The surface that this binder covers on the nuclease YbcO is a helical stretch near the end of the chain, together with neighboring loops. The binder is a nanobody, a single antibody domain with three variable loops (CDR1, CDR2 and CDR3) on a supporting framework. All structures and binding outcomes here are computed, with no affinity measurement behind them.

Target sequence, possibly one domain of the protein: MRQSKLTKAARGRECQVRIPGVCSGNPETTVLAHYRMAGTCGTGSKPHDLQGAWACSGCHDACDGRSKAVDRATARQYHAEGVMRTQALLISEGLVAA

Starting nanobody: QVQLVETGGGLVQAGGSLRLSCAASGNIFSFNWMGWYRQAPGKQRELVAAINKYGITLYADSVQGRFTISRDNAKNAVYLQMNSLTPEDTAVYFCNAMRISSGGSYEFYDYWGQGTQVTVSS

Computed backbone of the complex, before any changes:
Amino acid sequence: MRQSKLTKAARGRECQVRIPGVCSGNPETTVLAHYRMAGTCGTGSKPHDLQGAWACSGCHDACDGRSKAVDRATARQYHAEGVMRTQALLISEGLVAA
Amino acid sequence: QVQLVETGGGLVQAGGSLRLSCAASGNIFSFNWMGWYRQAPGKQRELVAAINKYGITLYADSVQGRFTISRDNAKNAVYLQMNSLTPEDTAVYFCNAMRISSGGSYEFYDYWGQGTQVTVSS
């Protein structure tokens, strides 16, 4: 599913996932990485963009399970915390109403 | 000064349930997120569940479907209902609150309770 304006707004933003040893910190690579909870189908269209984190390419790969530098459980925790930070920023900046 | 006080911990048999409560000083709407972390001996503290001030929730994979986080604004409290408990859920559970600073640089601050022990016997 293609993302809304929130997906585009991730470019240039500081990574909020910040996995030690994985995070490049390169804001040019930042994307919106959706946090999916295991064992559930997508809940339809709402509010899937609010369950995403600004993640640089290194952290995004880890969140998707494509990195061997970090175990999956650790990556999932950083991803969830990244969602919390990203939502707080989006709301504080007036980009979403909640 | 933020104060978070956990209650509801204890000893329970595997398969059982517990409900944790976290009472906050002040208005819980001042926090962007509130939630629960847990730490077993010799392990890193891990996120269990979180809820934002608009009711959006997040869960760790290991508790999804068994635990439910909720909030009661009238009682200024957050709850964790824990069902189908197993010995792997044994840990100290900490209430956490997080807010973004108002200082223009958007710093994140975490506040922690003292923790409540949950022990699940086999």

Residues are numbered sequentially along each chain, not by an antibody scheme. Each trial alters the current lead, the best design so far, and is compared with it. Every change is in the binder.

Trial 1. What does Met98Arg, in CDR3, do to binding?

Prediction: It is expected to diminish binding sharply. The binder's Met98 rests against the target's Met84, a pairing of flexible, nonpolar side chains. With arginine, no reliable bound arrangement emerges. A likely reason is that a positive charge suits neither this greasy spot nor the target's nearby Arg85. The starting design remains the current lead.

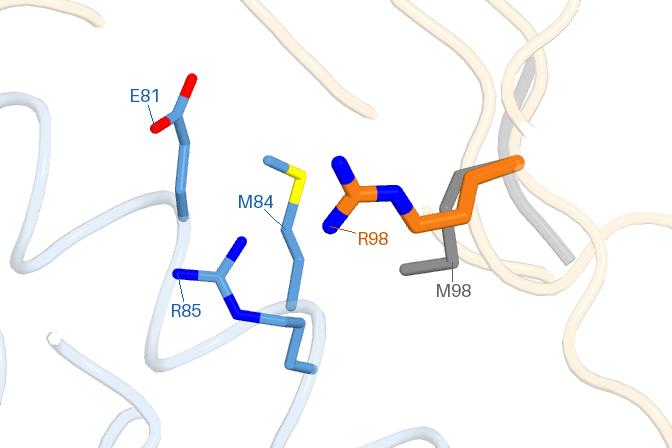
Met98Arg is laid onto the earlier design's pose near the target's Glu81, Met84 and Arg85, with the old side chain gray, the new one orange and target residues blue. In every panel, a dashed line is a polar contact in that particular model; the text follows the consensus of the predictions, so the two can differ.

Trial 2. How does the binder fare with Trp33Tyr in CDR1 and Met98His in CDR3?

Prediction: The pair greatly diminishes computed binding and is dropped. The binder's Trp33 lies against the target's Met84 and Gln87 and hydrogen-bonds to the Met84 backbone, while Met98 touches that same methionine. The variant has no dependable placement on the target. Both replacements may cover Met84 less well, but their effects cannot be separated.

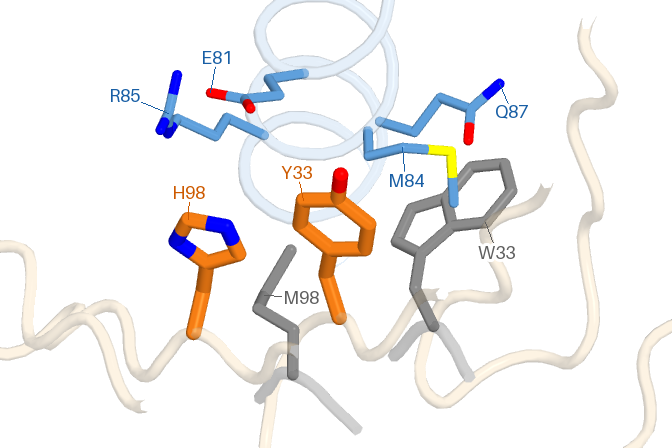
Trp33Tyr and Met98His are shown with the target's Glu81, Met84, Arg85 and Gln87.

Trial 3. What follows when Tyr54Val, in CDR2, accompanies Met98His?

Prediction: Modelled binding is again heavily diminished, so neither change is kept. The binder's Tyr54 leans on the target's Ile91 and Ala98, and Met98 on Met84. The variant's position is too uncertain to read new contacts. Appearing in both this trial and the last makes the polar histidine a suspect, though it is never tested alone.

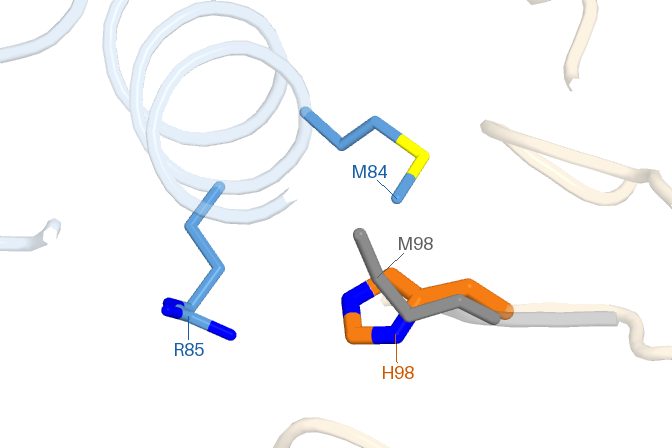
Met98His is laid onto the earlier design's pose beside the target's Met84 and Arg85.

Trial 4. What is the effect of Trp33Glu by itself?

Prediction: This change is predicted to diminish binding severely and is discarded. No trustworthy complex results, so the explanation rests on chemistry. Glutamate lacks the broad ring that covers the target's Met84 and Gln87, and it has no side-chain NH to donate to the Met84 backbone. It would also put a charge against a nonpolar surface.

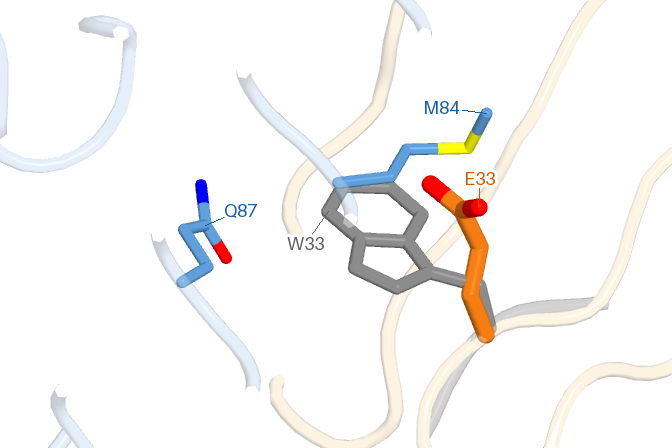
Trp33Glu is laid onto the earlier design's pose next to the target's Met84 and Gln87.

Trial 5. What happens with Met98Phe and Phe108Thr, both in CDR3?

Prediction: Together they diminish expected binding, and the current lead stands. The binder's new Phe98 keeps the contact with the target's Met84 and also reaches Arg85. Thr108, however, makes no consistent contact, where phenylalanine lay against the target's Arg85 and Leu89. That lost packing is a plausible cause, although Phe98 may contribute.

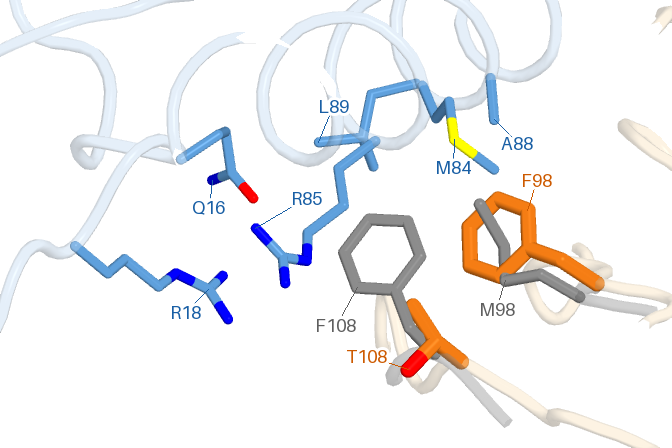
Met98Phe and Phe108Thr appear with target residues including Met84, Arg85, Ala88 and Leu89.

Trial 6. How does Phe108Arg affect the complex?

Prediction: Binding is computed to diminish steeply, and phenylalanine stays. Its ring packs against the target's Arg85 and Leu89, whereas the arginine variant finds no convincing way to sit. Probably the change both removes a flat nonpolar surface and brings a positive charge up against the target's own arginines.

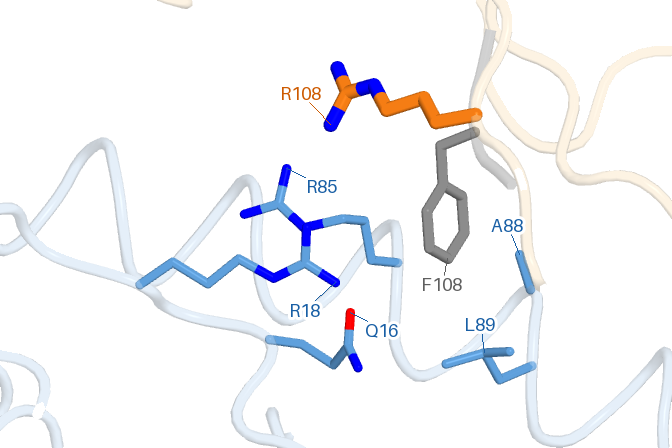
Phe108Arg is laid onto the earlier design's pose among the target's Gln16, Arg18, Arg85, Ala88 and Leu89.

Trial 7. What comes of Leu58Ile in CDR2?

Prediction: Modelled binding is essentially unchanged, so leucine is retained. Leu58 touches the target's Tyr35, Val83 and Met84. Isoleucine keeps Tyr35 and Val83 but trades Met84 for Ala80. This hydrophobic patch seems to accept either shape of a medium-sized aliphatic side chain.

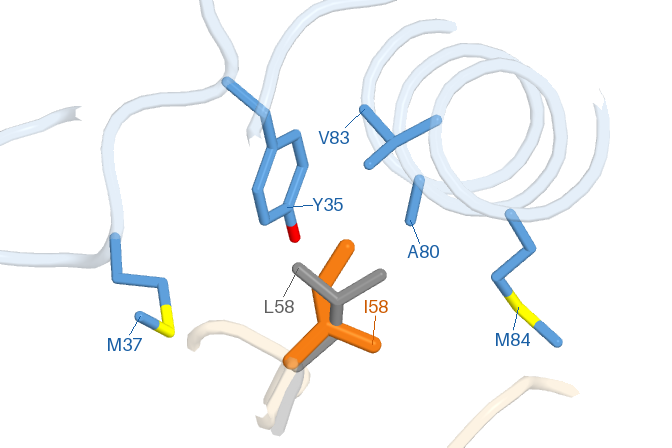
Leu58Ile is shown with the target's Tyr35, Met37, Ala80, Val83 and Met84.

Trial 8. What results from Thr57Ile in CDR2 together with Tyr106Arg in CDR3?

Prediction: The pair is predicted to boost binding, and both changes enter the current lead. The binder's Thr57 only grazes the target's Met37 and Gln51, while Ile57 hydrogen-bonds to Gln51 through its own backbone. Tyr106 lies against the target's Leu89, Ser92 and Glu93, and of these Arg106 keeps only Leu89. The new bond could help, as could a positive charge near Glu93, but neither change can claim the gain alone.

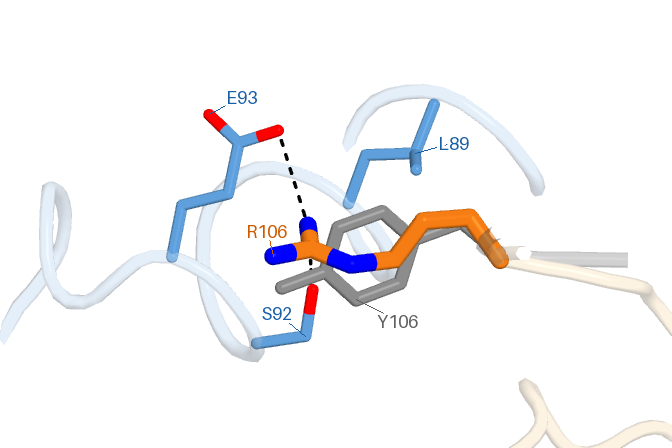
Tyr106Arg is shown beside the target's Leu89, Ser92 and Glu93.

Trial 9. What does adding a hydroxyl through Phe108Tyr do?

Prediction: It diminishes computed binding and is not adopted. Tyrosine still touches the target's Arg85 and gains a hydrogen bond to Gln16, but leaves Leu89. Elsewhere the binder's Leu58 and Gln64 pick up contacts, while Leu47 leaves the target's Met84, Ile100 leaves Ser92, and Ile57 loses its bond to Gln51. Accommodating the hydroxyl may shift the binder at a cost that the new bond does not repay.

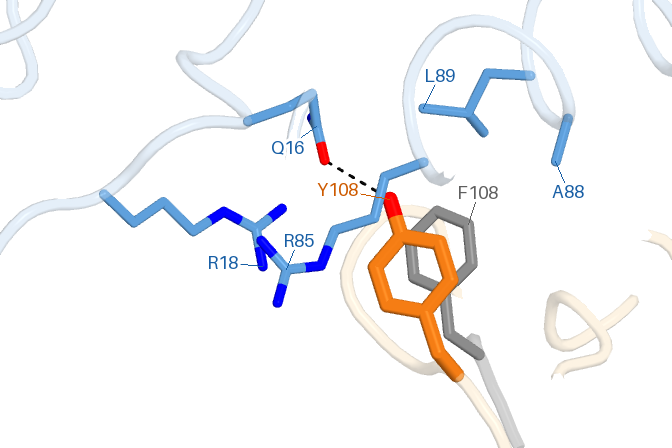
Phe108Tyr appears with the target's Gln16, Arg18, Arg85, Ala88 and Leu89.

Trial 10. How does binding respond to Tyr54Leu in CDR2?

Prediction: The change is expected to boost binding and joins the current lead. Leucine touches the target's Ile91 and Ala98, just as tyrosine does. In addition, the binder's Lys53 now meets Ile91, and its Ala50 meets Met84. A more compact nonpolar side chain may let CDR2 settle closer to the helix.

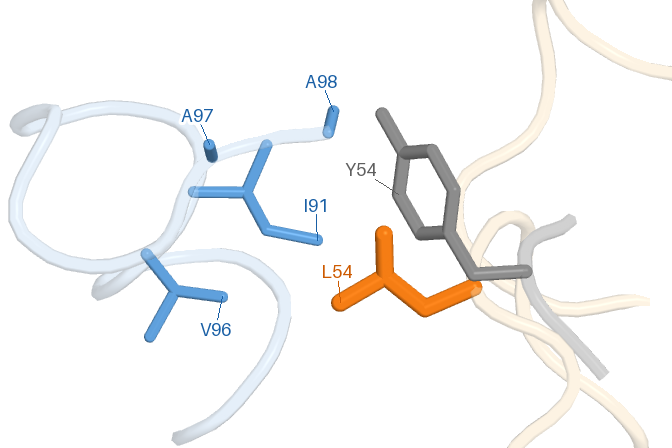
Tyr54Leu is shown near the target's Ile91, Val96, Ala97 and Ala98.

Trial 11. What is the outcome of Ile56Phe, also in CDR2?

Prediction: Modelled binding is diminished, so isoleucine stays. Ile56 fits against the target's Leu50 and Gln51, whereas phenylalanine touches only Leu50. The binder's Asn52 gains a hydrogen bond to the target's Gln87, evidently without making up the difference. The rigid ring probably matches this loop less well than a branched chain does.

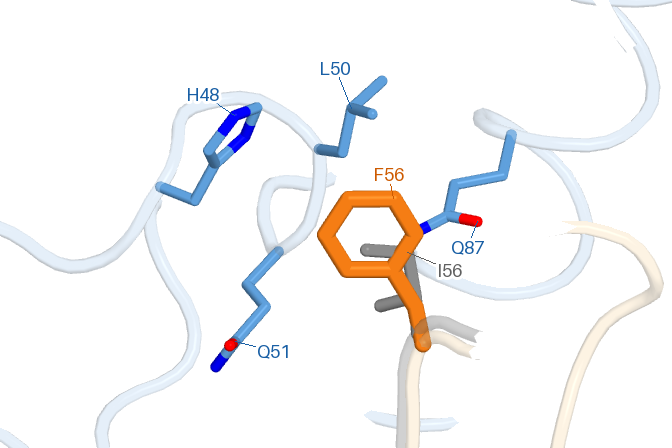
Ile56Phe is shown with the target's His48, Leu50, Gln51 and Gln87.

Trial 12. What happens when Asn52Gln, in CDR2, is combined with Phe108Tyr?

Prediction: The combination is predicted to diminish binding and is set aside. The binder's Asn52 only brushes the target's Gln87, and the longer glutamine merely brushes Gln87 and Ile91. Tyr108 this time keeps the target's Arg85 and Leu89 and hydrogen-bonds to the Arg85 backbone, but the binder's Ile100 again loses Ser92. Since tyrosine is unfavorable alone in trial 9, it may account for the decline, leaving glutamine's role unclear.

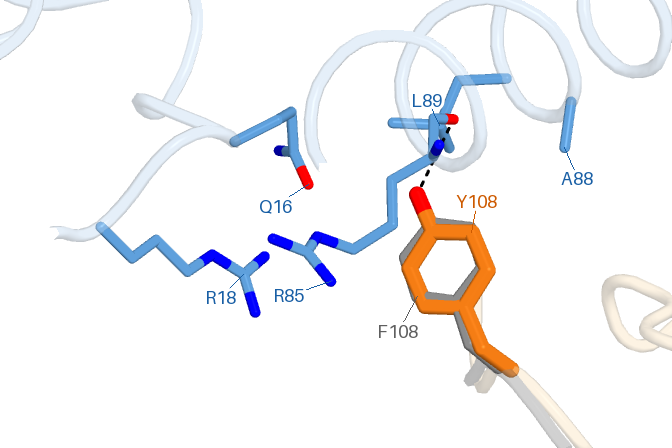
Phe108Tyr is drawn among the target's Gln16, Arg18, Arg85, Ala88 and Leu89.

Trial 13. What does Asn52His do on its own?

Prediction: Histidine diminishes expected binding and is not kept. Asparagine skims the target's Gln87, and histidine does no more than skim Gln87 and Ile91. The binder's Trp33 gains contact with the target's Val83, while framework residue Leu47 stops packing against Gln77. The ring may add bulk without a useful bond, though these small shifts do not settle the cause.

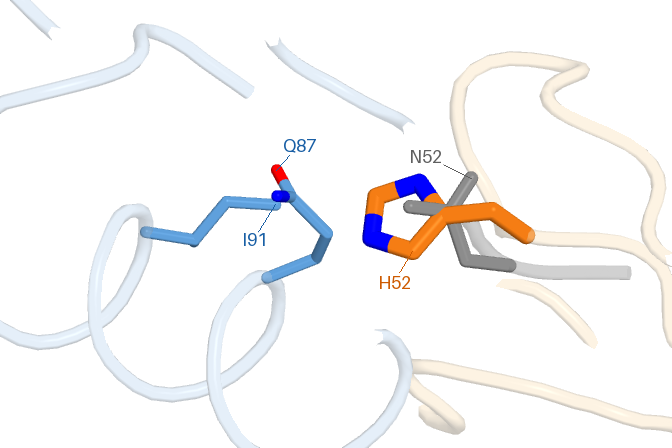
Asn52His is shown beside the target's Gln87 and Ile91.

Trial 14. What effect does Ile57Leu have in CDR2?

Prediction: Computed binding stays about level, and the current lead keeps isoleucine. Both residues hydrogen-bond to the target's Gln51 through their backbone, which may be why the side-chain swap matters little. The binder's Ala50 loses touch with the target's Met84 at no evident cost.

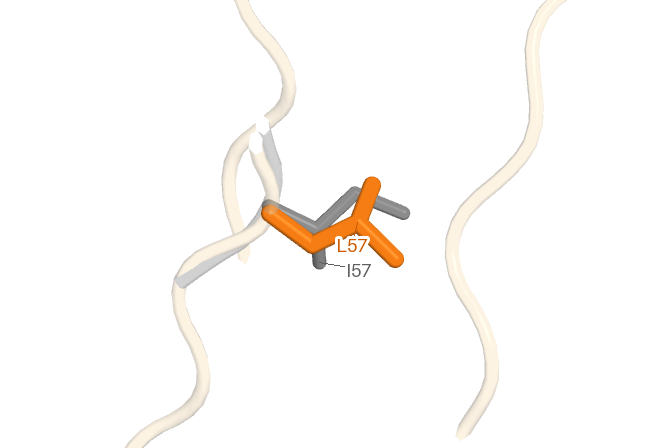
Ile57Leu is shown with no target residue close enough to be drawn.

Trial 15. How do Tyr59Leu in CDR2 and Arg106Lys in CDR3 fare together?

Prediction: They leave modelled binding much as it is and are not carried forward. Like tyrosine, Leu59 bonds through its backbone to the target's Tyr35 and rests on Met37. Lys106 keeps the target's Leu89 but not the Glu93 contact that arginine makes in the current lead. The binder's Gln64 gains the target's Met37, and Ala50 loses Met84. Preserving the backbone bond and the positive charge may suffice, though opposing effects could also cancel.

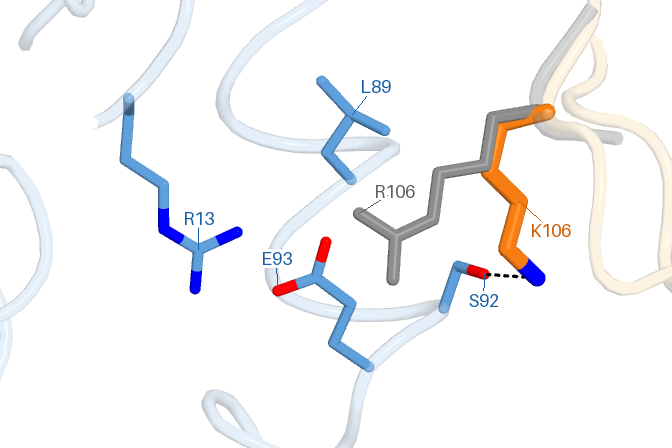
Arg106Lys appears with the target's Arg13, Leu89, Ser92 and Glu93.

Trial 16. What follows from Asn52Ser in CDR2?

Prediction: Serine is predicted to boost binding and becomes part of the current lead. It hydrogen-bonds to the target's Gln87, which asparagine scarcely touches by this stage. The binder's Leu54 now also reaches Gln87 and Trp33 reaches Val83, although Ile57 gives up its bond to Gln51. Set beside glutamine and histidine, serine suggests a tight space where a short polar group can bond while its neighbors close in.

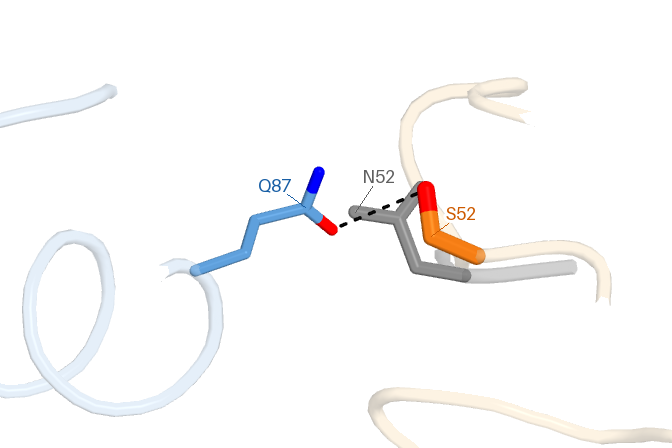
Asn52Ser is shown next to the target's Gln87.

Trial 17. How does Phe108Trp play out in CDR3?

Prediction: Expected binding is roughly the same, so phenylalanine remains. Tryptophan keeps the target's Arg85 and exchanges Leu89 for Met84 and Ala88, while the binder's Arg106 gains a hydrogen bond to Ser92. The site appears to have room for a larger aromatic surface, with the new contacts perhaps just replacing the old.

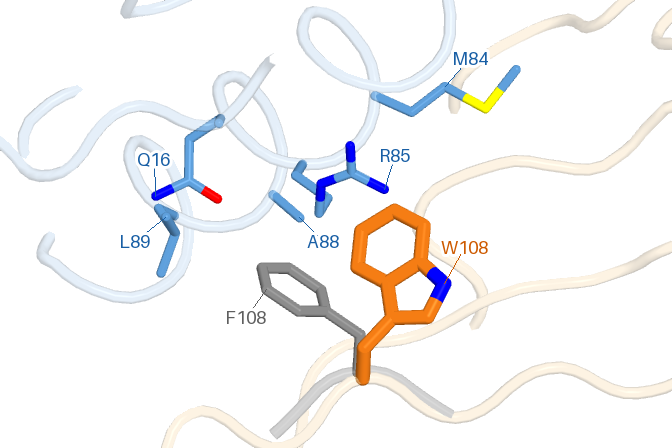
Phe108Trp is shown with the target's Gln16, Met84, Arg85, Ala88 and Leu89.

Trial 18. What do Leu54Pro and Leu58Phe, both in CDR2, do to binding?

Prediction: They are computed to diminish it greatly, and both are dropped. Leu54 packs against the target's Gln87, Ile91 and Ala98, all of which proline hardly reaches. Phe58 keeps the target's Tyr35, Val83 and Met84 but swaps Ala80 for Met37. The binder's Asp61 gains packing against the target's Arg76, yet Trp33 loses Val83, Lys53 loses Ile91, and Tyr59 loses its backbone bond to Tyr35. Proline's constrained backbone, phenylalanine's bulk or both may displace the loop.

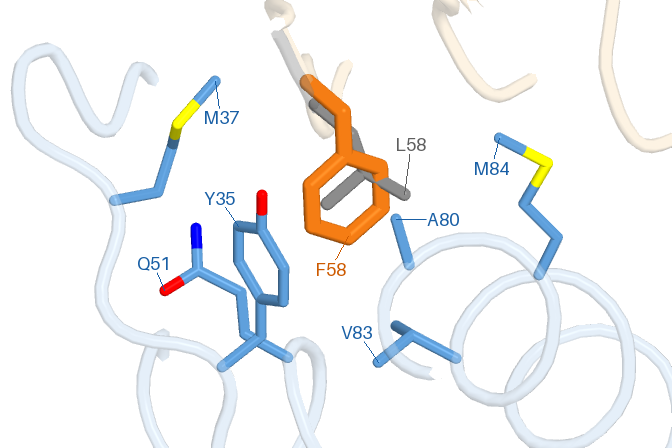
Leu58Phe is shown among the target's Tyr35, Met37, Gln51, Ala80, Val83 and Met84.

The best design overall comes from trial 16 and carries Asn52Ser, Tyr54Leu, Thr57Ile and Tyr106Arg. Its interface is modelled with confidence, and it is predicted to bind far better than the starting nanobody.

Final sequence: QVQLVETGGGLVQAGGSLRLSCAASGNIFSFNWMGWYRQAPGKQRELVAAISKLGIILYADSVQGRFTISRDNAKNAVYLQMNSLTPEDTAVYFCNAMRISSGGSREFYDYWGQGTQVTVSS

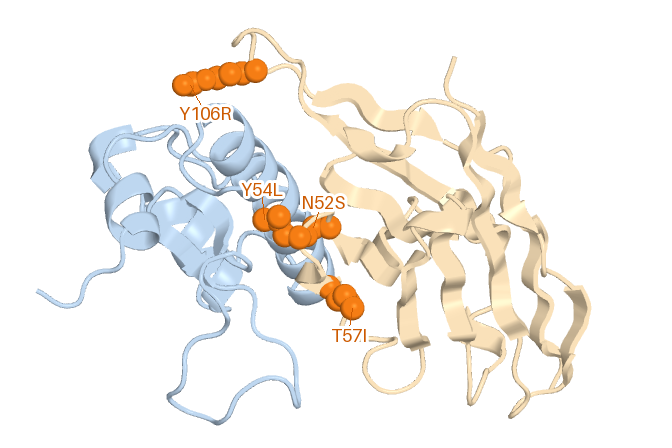
The whole final complex is shown with the target pale blue, the binder pale orange and the side chains that differ from the start as orange spheres.

The predictions favor a binder that covers the target's helix around Met84 with nonpolar side chains. The binder's Trp33 and Met98 carry this center, with Leu47, Ala50 and an aliphatic residue at 58 alongside. Farther along, Ile100 and a phenylalanine or tryptophan at 108 cover the region of the target's Arg85, Ala88 and Leu89. In CDR2, the favored residues are a small serine at 52 to bond with the target's Gln87, leucine at 54 against Ile91, and isoleucine at 56 against Leu50 and Gln51.

Polar contacts surround this core in the final model, though most are not tested individually. The binder's Tyr37 bonds to the target's Glu81, and the backbones of its Leu47 and Tyr59 bond to Gln77 and Tyr35. Its Asp61 and Arg106 form salt bridges with the target's Arg76 and Glu93, although Arg106 also sits near the like-charged Arg13.

The predictions argue against glutamate at binder position 33, arginine at 98 or 108, tyrosine at 108, histidine at 52 and phenylalanine at 56. Histidine at 98 and proline at 54 are suspect, but appear only in paired changes. On this surface, the models favor close nonpolar fit, and an added hydrogen bond seems to help only when that fit is preserved.